# Minibinder substitutions against a VWA-like domain-containing protein

The target was a VWA-like domain-containing protein from a Gammaproteobacteria bacterium.

Target sequence: MIVAVDTSGSISETEIEQFISEIDAIKSLLRARITLLACDAGLAPDCPWVFESWDEFRLPGNIIGGGGTRFTPVFDWADMQDSAPDLLVYFTDADGPFPQQMPQYPVLWLVKGKTAVPWGQRVQLN

Starting binder sequence: QSSSELRQRLRARFLEPMQEYLEYFDRSDGGSRDLKIFLLRFIIIEYFRLRRIASDDFFDDDDDDDDDFEAAVQFFMPEIEKRARAYLARR

Computed backbone of the complex, before any changes:
């Protein structure tokens, strides 16, 4: 499973940490392996962070964000991998340009605020 | 605080019962890691829907019980079973 977090600054670090803790509880239930990506206008330099099924899922220290909002770098990264993810979960306020083409794998947009998404499955957080 | 209490409630009332339920299907199917992966999306969706319902109930001073949250939990568990059975029927 890929988990992507919007680090554009419109979502606070505290909110991101809360969502990470909630995904960690679900990860433990399903023994899922998580690949974490952080993205503002581009991917964070230290991406990806991999959490094995037995690891605690935690937000890495020293993620620098606030450089705008683009979603495409996450999907470009995923498309370069040898295998597609079973699921991609994206934490965002959905306020930025989206990739034109929907990927072949399921995408969940966990959305803060009321902005629509052009494709994938939208979950309202607030 | 209220965020921690909300997460504990979701753990106790949704995630832990869901784990017991999924283990039942694992024993019945003989290899349901694929089933758990298939259900992962739905479990995440229902978790965050319940989180929103529980958050609304938590701030509602007129509601002394958690009937809306508990009713939603009771509704979602059969939906997960329905999806699990549909998946197994198509394999």
């Amino acid at each position: 499973m890929i988990v992507a977090v919007d680090t554009s600054g419109s979502i606070s670090e505290t909110e991101i940490e809360q969502f990470i803790s909630e995904i960690d509880a679900i990860k433990s239930l399903l023994r899922a392996r998580i690949t974490l990506l952080a993205c503002d206008a581009g991917l964070a330099p230290d991406c990806p962070w991999v959490f094995e099924s037995w690891d605690e899922f935690r937000l890495p220290g020293n993620i620098i964000g606030g450089g705008g909002t683009r979603f495409t770098p996450v999907f470009d990264w995923a498309d370069m991998q040898d295998s597609a993810p079973d699921l991609l979960v994206y934490f965002t306020d959905a306020d930025g340009p989206f990739p034109q083409q929907m990927p072949q794998y399921p995408v969940l947009w966990l959305v803060k605020g009321k902005t629509a998404v052009p494709w994938g499955q939208r979950v309202q957080l607030n | 605080q209220s965020s921690s209490e909300l997460r504990q409630r979701l753990r106790a009332r949704f995630l832990e019962p869901m784990q017991e339920y999924l283990e039942y299907f694992d024993r019945s199917d003989g290899g349901s890691r694929d089933l758990k992966i298939f259900l992962l999306r739905f479990i995440i969706i229902e978790y965050f829907r319940l989180r929103r319902i529980a958050s609304d109930d938590f701030f509602d001073d007129d509601d002394d019980d958690d009937d809306d949250f508990e009713a939603a939990v009771q509704f979602f568990m059969p939906e997960i079973e329905k999806r699990a059975r549909a998946y197994l029927a198509r394999r």

All structures and binding effects here are model predictions, and experiments might show something different.

## R to K at position 7 and Q to F at position 19

With these substitutions in the binder's first helix, the variant scored far below its parent, the starting design. Binder R7 had rested against target E22, and binder Q19 against target L29. The variant could not be placed reliably on the target, so neither substitution could be singled out.

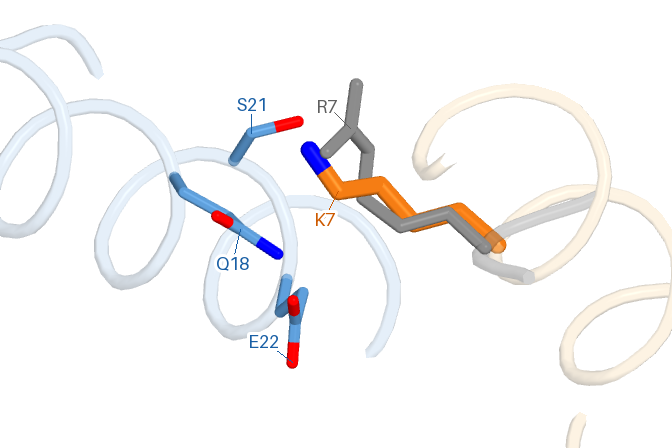
R to K at position 7 near target Q18, S21 and E22, with the old side chain gray, the new one orange and target residues blue. Throughout, dashed lines are the polar contacts of just the one model drawn; the text counts only contacts that most of the models share.

## Y to H at position 47 and R to L at position 51

The modelled interface deteriorated sharply with this pair in the second helix. Binder Y47 had hydrogen-bonded to target E22 and touched target I26, while binder R51 formed a salt bridge with E22. Leucine cannot pair with a carboxylate and histidine is shorter than tyrosine, which may explain why no dependable pose emerged.

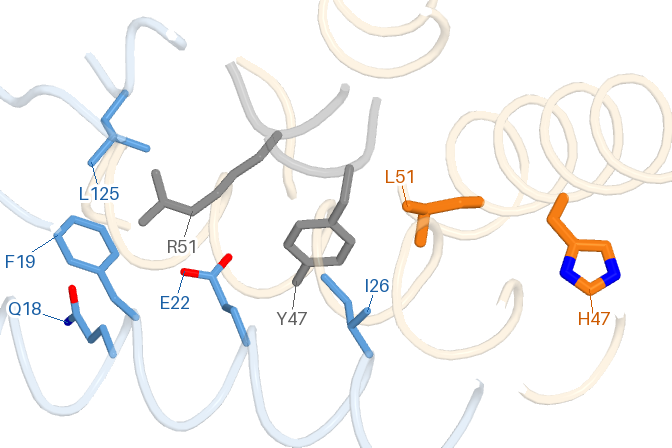
Y to H at position 47 and R to L at position 51, overlaid on the earlier pose near target E22 and I26.

## L to M at position 22 and R to K at position 41

This variant scored level with the parent, which was retained. Binder M22 touched target L30, whereas the leucine had touched L29. Binder K41 kept the arginine's contact with target L87, reached L108 and hydrogen-bonded to Q121, while binder R7 lost target E22. These conservative substitutions apparently rearranged contacts without a net gain.

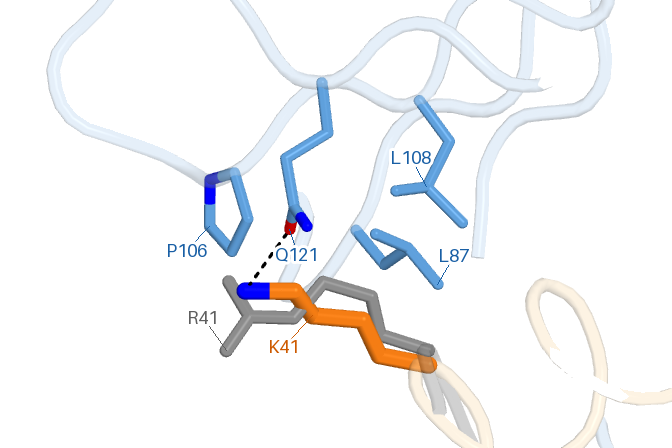
R to K at position 41, with target L87, P106, L108 and Q121.

## L to H at position 10 and I to V at position 43

Together these substitutions scored far below the parent. Binder L10 had only grazed target E22, but binder I43 had lain against the hydrophobic L29 and L30 of a target helix. Valine might cover those leucines less well, or histidine might disturb the binder's first helix; the pose was too uncertain to tell.

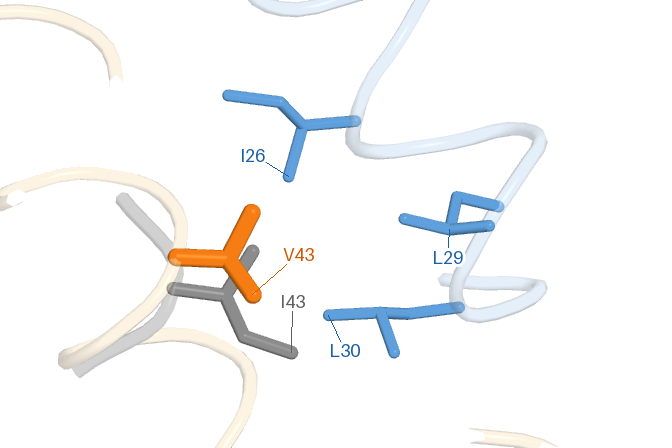
I to V at position 43, with target I26, L29 and L30.

## R to E at position 7 and R to Y at position 52

The modelled interface deteriorated when both arginines were replaced. Binder E7 lost the contact with target E22, plausibly because two carboxylates repel. Binder Y52 lay against target Q124 and N126 as the arginine had, so the visible loss was at position 7, although that substitution was not tested alone.

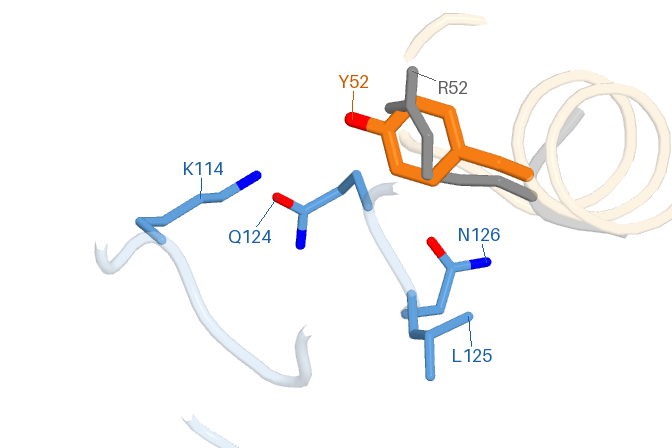
R to Y at position 52, with target Q124, L125 and N126.

## R to N at position 52 and Q to L at position 74

This variant scored above the parent and replaced it. Binder R52 had simply leaned on target Q124 and N126, at the end of the target chain, whereas N52 hydrogen-bonded to the backbone of both. A short amide suits exposed backbone groups, making it the likelier contributor. Position 74, in the binder's third helix, had no lasting target contact before or after, but an indirect effect remained possible.

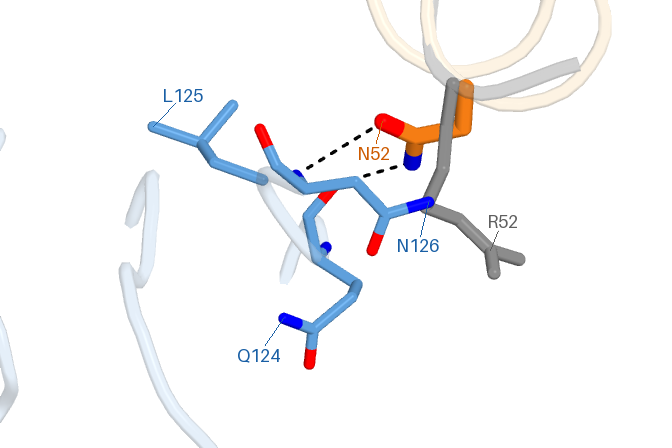
R to N at position 52, with target Q124, L125 and N126.

## L to Q at position 40 and Y to H at position 47

The pair scored below the new parent. Binder Q40 kept the leucine's contacts with target M1 and L30 and added a hydrogen bond to the L30 backbone. Binder H47 still hydrogen-bonded to target E22 but no longer lay against it. The pose shifted, bringing binder D66 near the like-charged E22 and separating binder S3, R7 and L15 from their target partners, which may have outweighed the new bond.

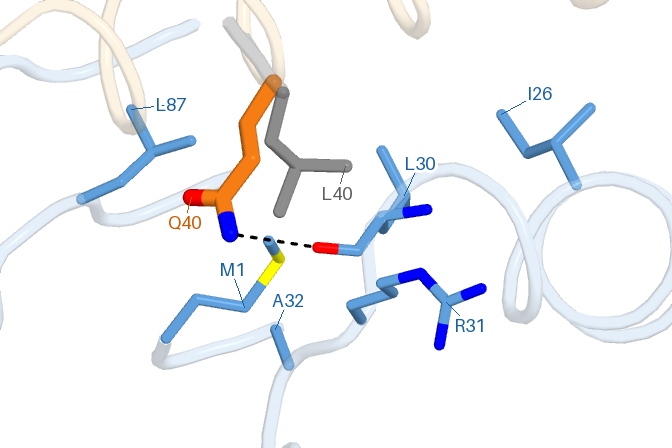
L to Q at position 40, with target M1, L30, R31 and L87.

## K to R at position 36 and R to Q at position 41

Here the modelled interface deteriorated. Binder K36 had only brushed target L30, and R36 hydrogen-bonded to its backbone. Binder Q41 held on to target L87 but lacked the arginine's contact with P106. With gains as well as losses, the contacts gave no clear explanation.

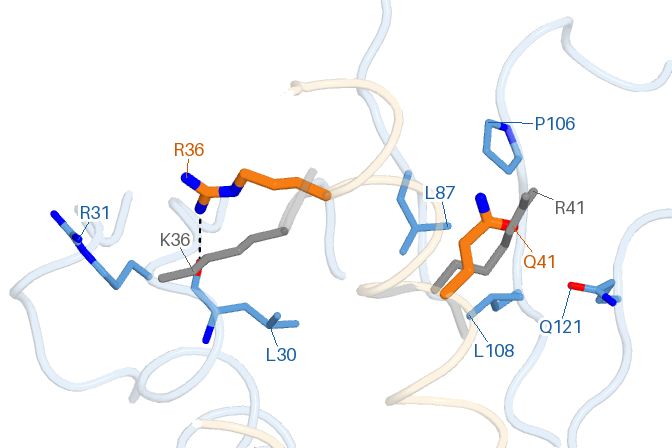
K to R at position 36 and R to Q at position 41, with target L30, L87 and P106.

## Q to E at position 19 and Y to H at position 47

These substitutions left the variant far below the parent. Binder E19 lost the glutamine's contact with target L29, where a charge would be poorly suited. Binder H47 kept the hydrogen bond to target E22 but lost the tyrosine's packing against it. The pose shifted and binder S3, R7 and L15 again lost contacts, which a new salt bridge from binder R33 to target D86 apparently could not offset.

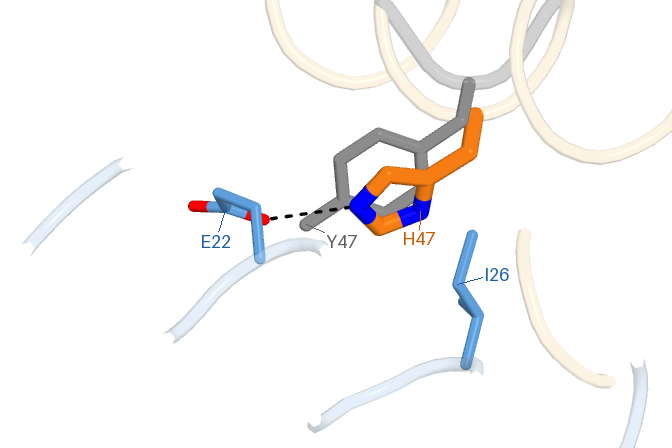
Y to H at position 47, with target E22 and I26.

## I to G at position 37 and S to E at position 55

This variant scored below the parent. Binder I37 had rested on D86 in a target loop, which glycine hardly reached; position 55 had no stable contact in either form. The pose moved, placing binder D34 near the like-charged D86. Glycine removes the side chain and tends to loosen helices, either of which could have contributed.

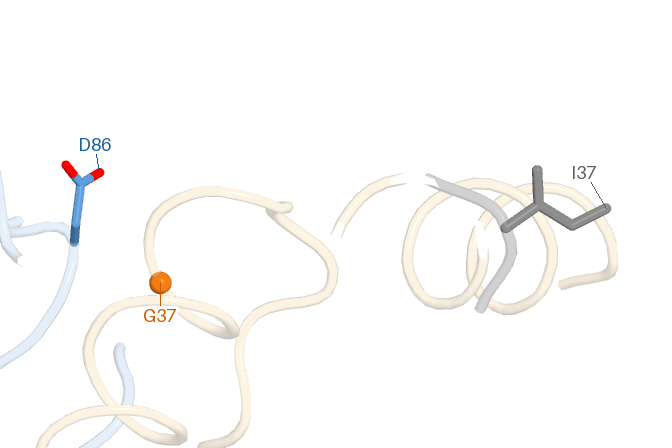
I to G at position 37 beside target D86, with the old binder overlaid on the new pose.

## L to Q at position 40 and R to Q at position 41

With these adjacent glutamines, the modelled interface deteriorated steeply. Binder Q40 still touched target M1 and L30, this time without a backbone hydrogen bond, and binder Q41 still touched target L87 and P106. Binder I43 lost target L30, but so small a change hardly explained so large a drop.

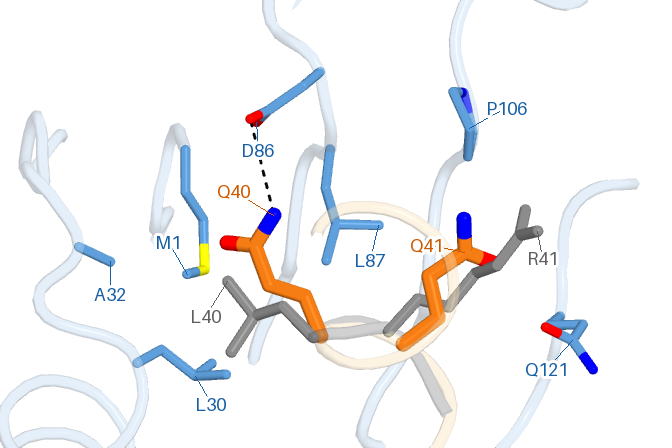
L to Q at position 40 and R to Q at position 41, with target M1, L30, L87 and P106.

## R to Q at position 41 and E to R at position 79

The modelled interface improved, and this variant became the parent. Binder Q41 preserved the arginine's contacts with target L87 and P106, while position 79 stayed clear of the target. Binder L22 gained target L30, and binder R7 lost target E22. A neutral side chain might suit this nonpolar patch, but earlier variants with Q41 had scored below their parent, so the gain may have depended on R79.

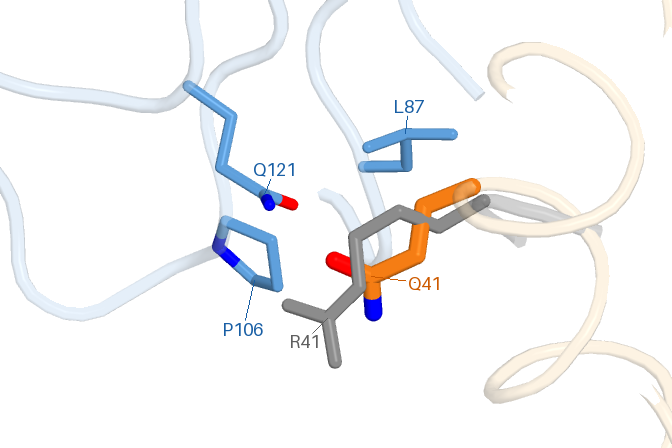
R to Q at position 41, with target L87, P106 and Q121.

## Y to Q at position 21 and L to Q at position 40

This combination scored above the parent and was carried forward. Binder Q40 gave up the leucine's contact with target L87, kept M1 and L30, and hydrogen-bonded to the L30 backbone. Position 21 had no persistent target contact, yet its helix gained some: binder L15 reached target I26, binder L22 moved from target L30 to R31, and binder D26 formed a salt bridge with R31.

Glutamine can offer both a nonpolar stem and a polar tip where a target helix ends. However, Q40 and Q41 together had earlier scored far below their parent, so their value probably depended on Q21, R79 or both.

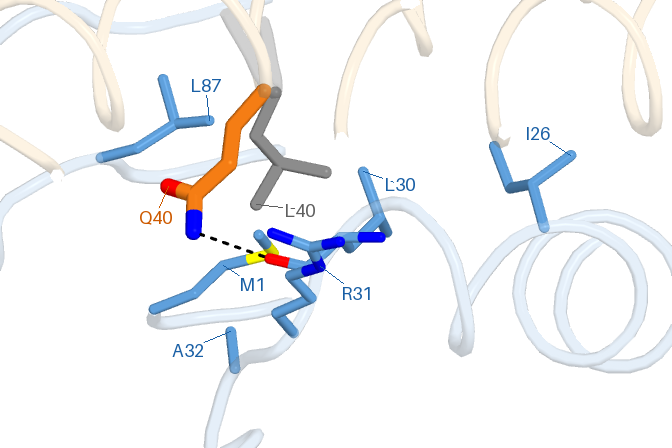
L to Q at position 40, with target M1, L30, R31 and L87.

## Y to H at position 47 and V to M at position 73

The variant fell far below the parent. Binder H47 retained the tyrosine's contacts with target E22 and I26, and binder M73 reached target L29, which the valine had not. Meanwhile binder M18 lost L29, binder L15 lost I26, and binder R7 lost its hydrogen bond to target S21. Methionine may have crowded the first helix, or the smaller ring may have supported it less well.

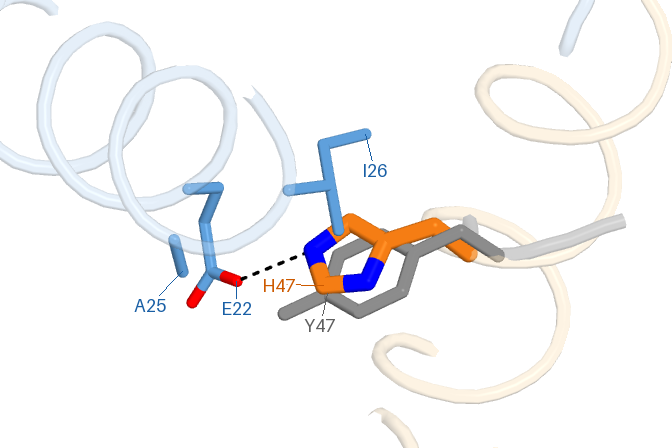
Y to H at position 47, with target E22, A25 and I26.

## M to E at position 18 and S to E at position 55

Adding these glutamates made the modelled interface deteriorate greatly. Binder M18 had covered target L29, while binder S55 had no regular target partner. No trustworthy pose remained. A charge against the leucine was a plausible cause, though the earlier variant with E55 had also scored below its parent.

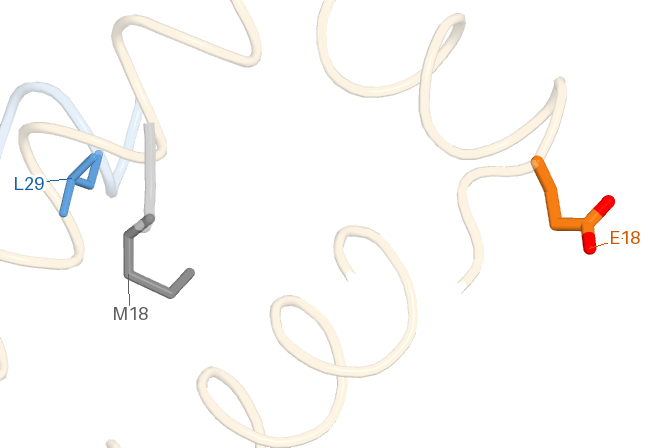
M to E at position 18, overlaid on the earlier pose beside target L29.

## I to V at position 37 and R to I at position 91

This pair scored far below the parent. Binder V37 still touched target D86, and the binder's terminal position 91 remained off the interface. Despite some new packing elsewhere, binder L22 and D26 lost target R31, and binder Q40 lost its backbone hydrogen bond to target L30. Those losses may have mattered, but how the substitutions caused them was unclear.

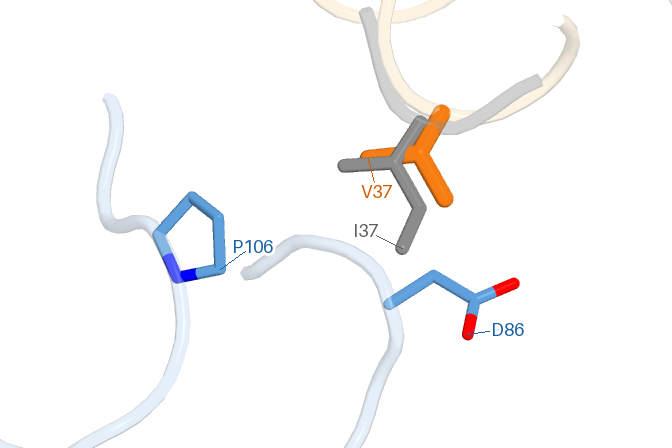
I to V at position 37, with target D86 and P106.

## I to L at position 44 and Y to H at position 47

The modelled interface deteriorated markedly with these substitutions. Binder I44 had sat among target L30, L108 and L110, between a helix and a strand, with binder Y47 on target E22 and I26. The variant had no reliable placement. Leucine's different branching might fit poorly, but H47 had accompanied a decline wherever it appeared, so the blame could not be divided.

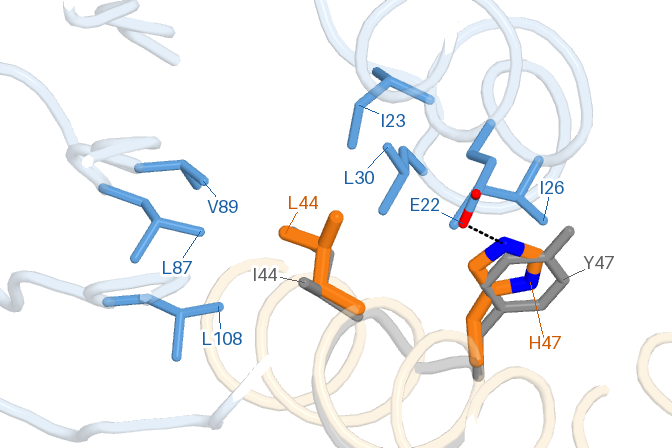
I to L at position 44 and Y to H at position 47, with target E22, I26, L30 and L108.

## I to K at position 43 and I to A at position 44

Replacing both isoleucines put the variant far below the parent. Binder I43 had covered target I26, L29 and L30, and binder I44 had met target L30, L108 and L110. Lysine brings charge to this hydrophobic surface and alanine fills little of it, which probably explains why no credible pose was found.

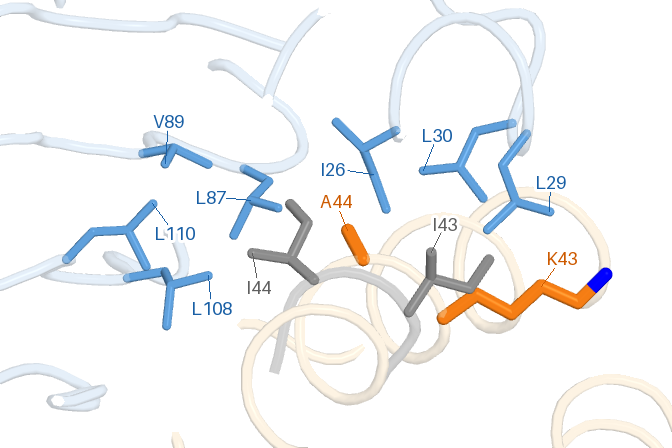
I to K at position 43 and I to A at position 44, with target I26, L29, L30, L108 and L110.

## The final design and what the target favors

The best design was the variant that introduced Q21 and Q40 while inheriting Q41, N52, L74 and R79. It scored far above the starting design, and its interface was predicted with confidence.

Final binder sequence: QSSSELRQRLRARFLEPMQEQLEYFDRSDGGSRDLKIFLQQFIIIEYFRLRNIASDDFFDDDDDDDDDFEAAVLFFMPRIEKRARAYLARR

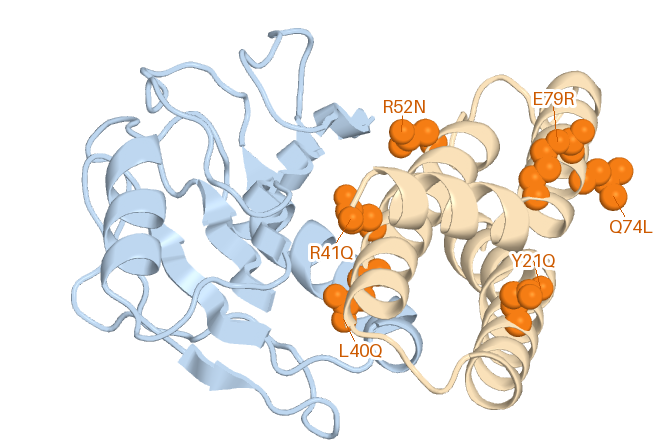
The whole final complex, with the target pale blue, the binder pale orange and side chains that differ from the start as orange spheres.

The predictions favored a hydrophobic center on the binder's second helix: I43 and I44 against target I26, L29, L30, L108 and L110, with I45 on L108 and F48 on F19, I23, L110 and L125. From the first helix, binder F14, L15, M18, Q19 and L22 covered target L29.

Around that center, they favored matched polar groups. Binder Y47 hydrogen-bonded to target E22, and binder R7 and R51 formed salt bridges with it. Binder D26 paired with target R31, and binder R33 with target D86, beside binder I37. Amides suited the target backbone, with binder N52 at Q124 and N126 and binder Q40 at L30, though Q40 and Q41 were favored only in certain combinations.

Since substitutions came in pairs, individual effects remained inferences. The predictions argued against histidine at binder position 47, acidic residues at 7, 18 or 19, smaller side chains at 37, and replacing the isoleucines at 43 and 44.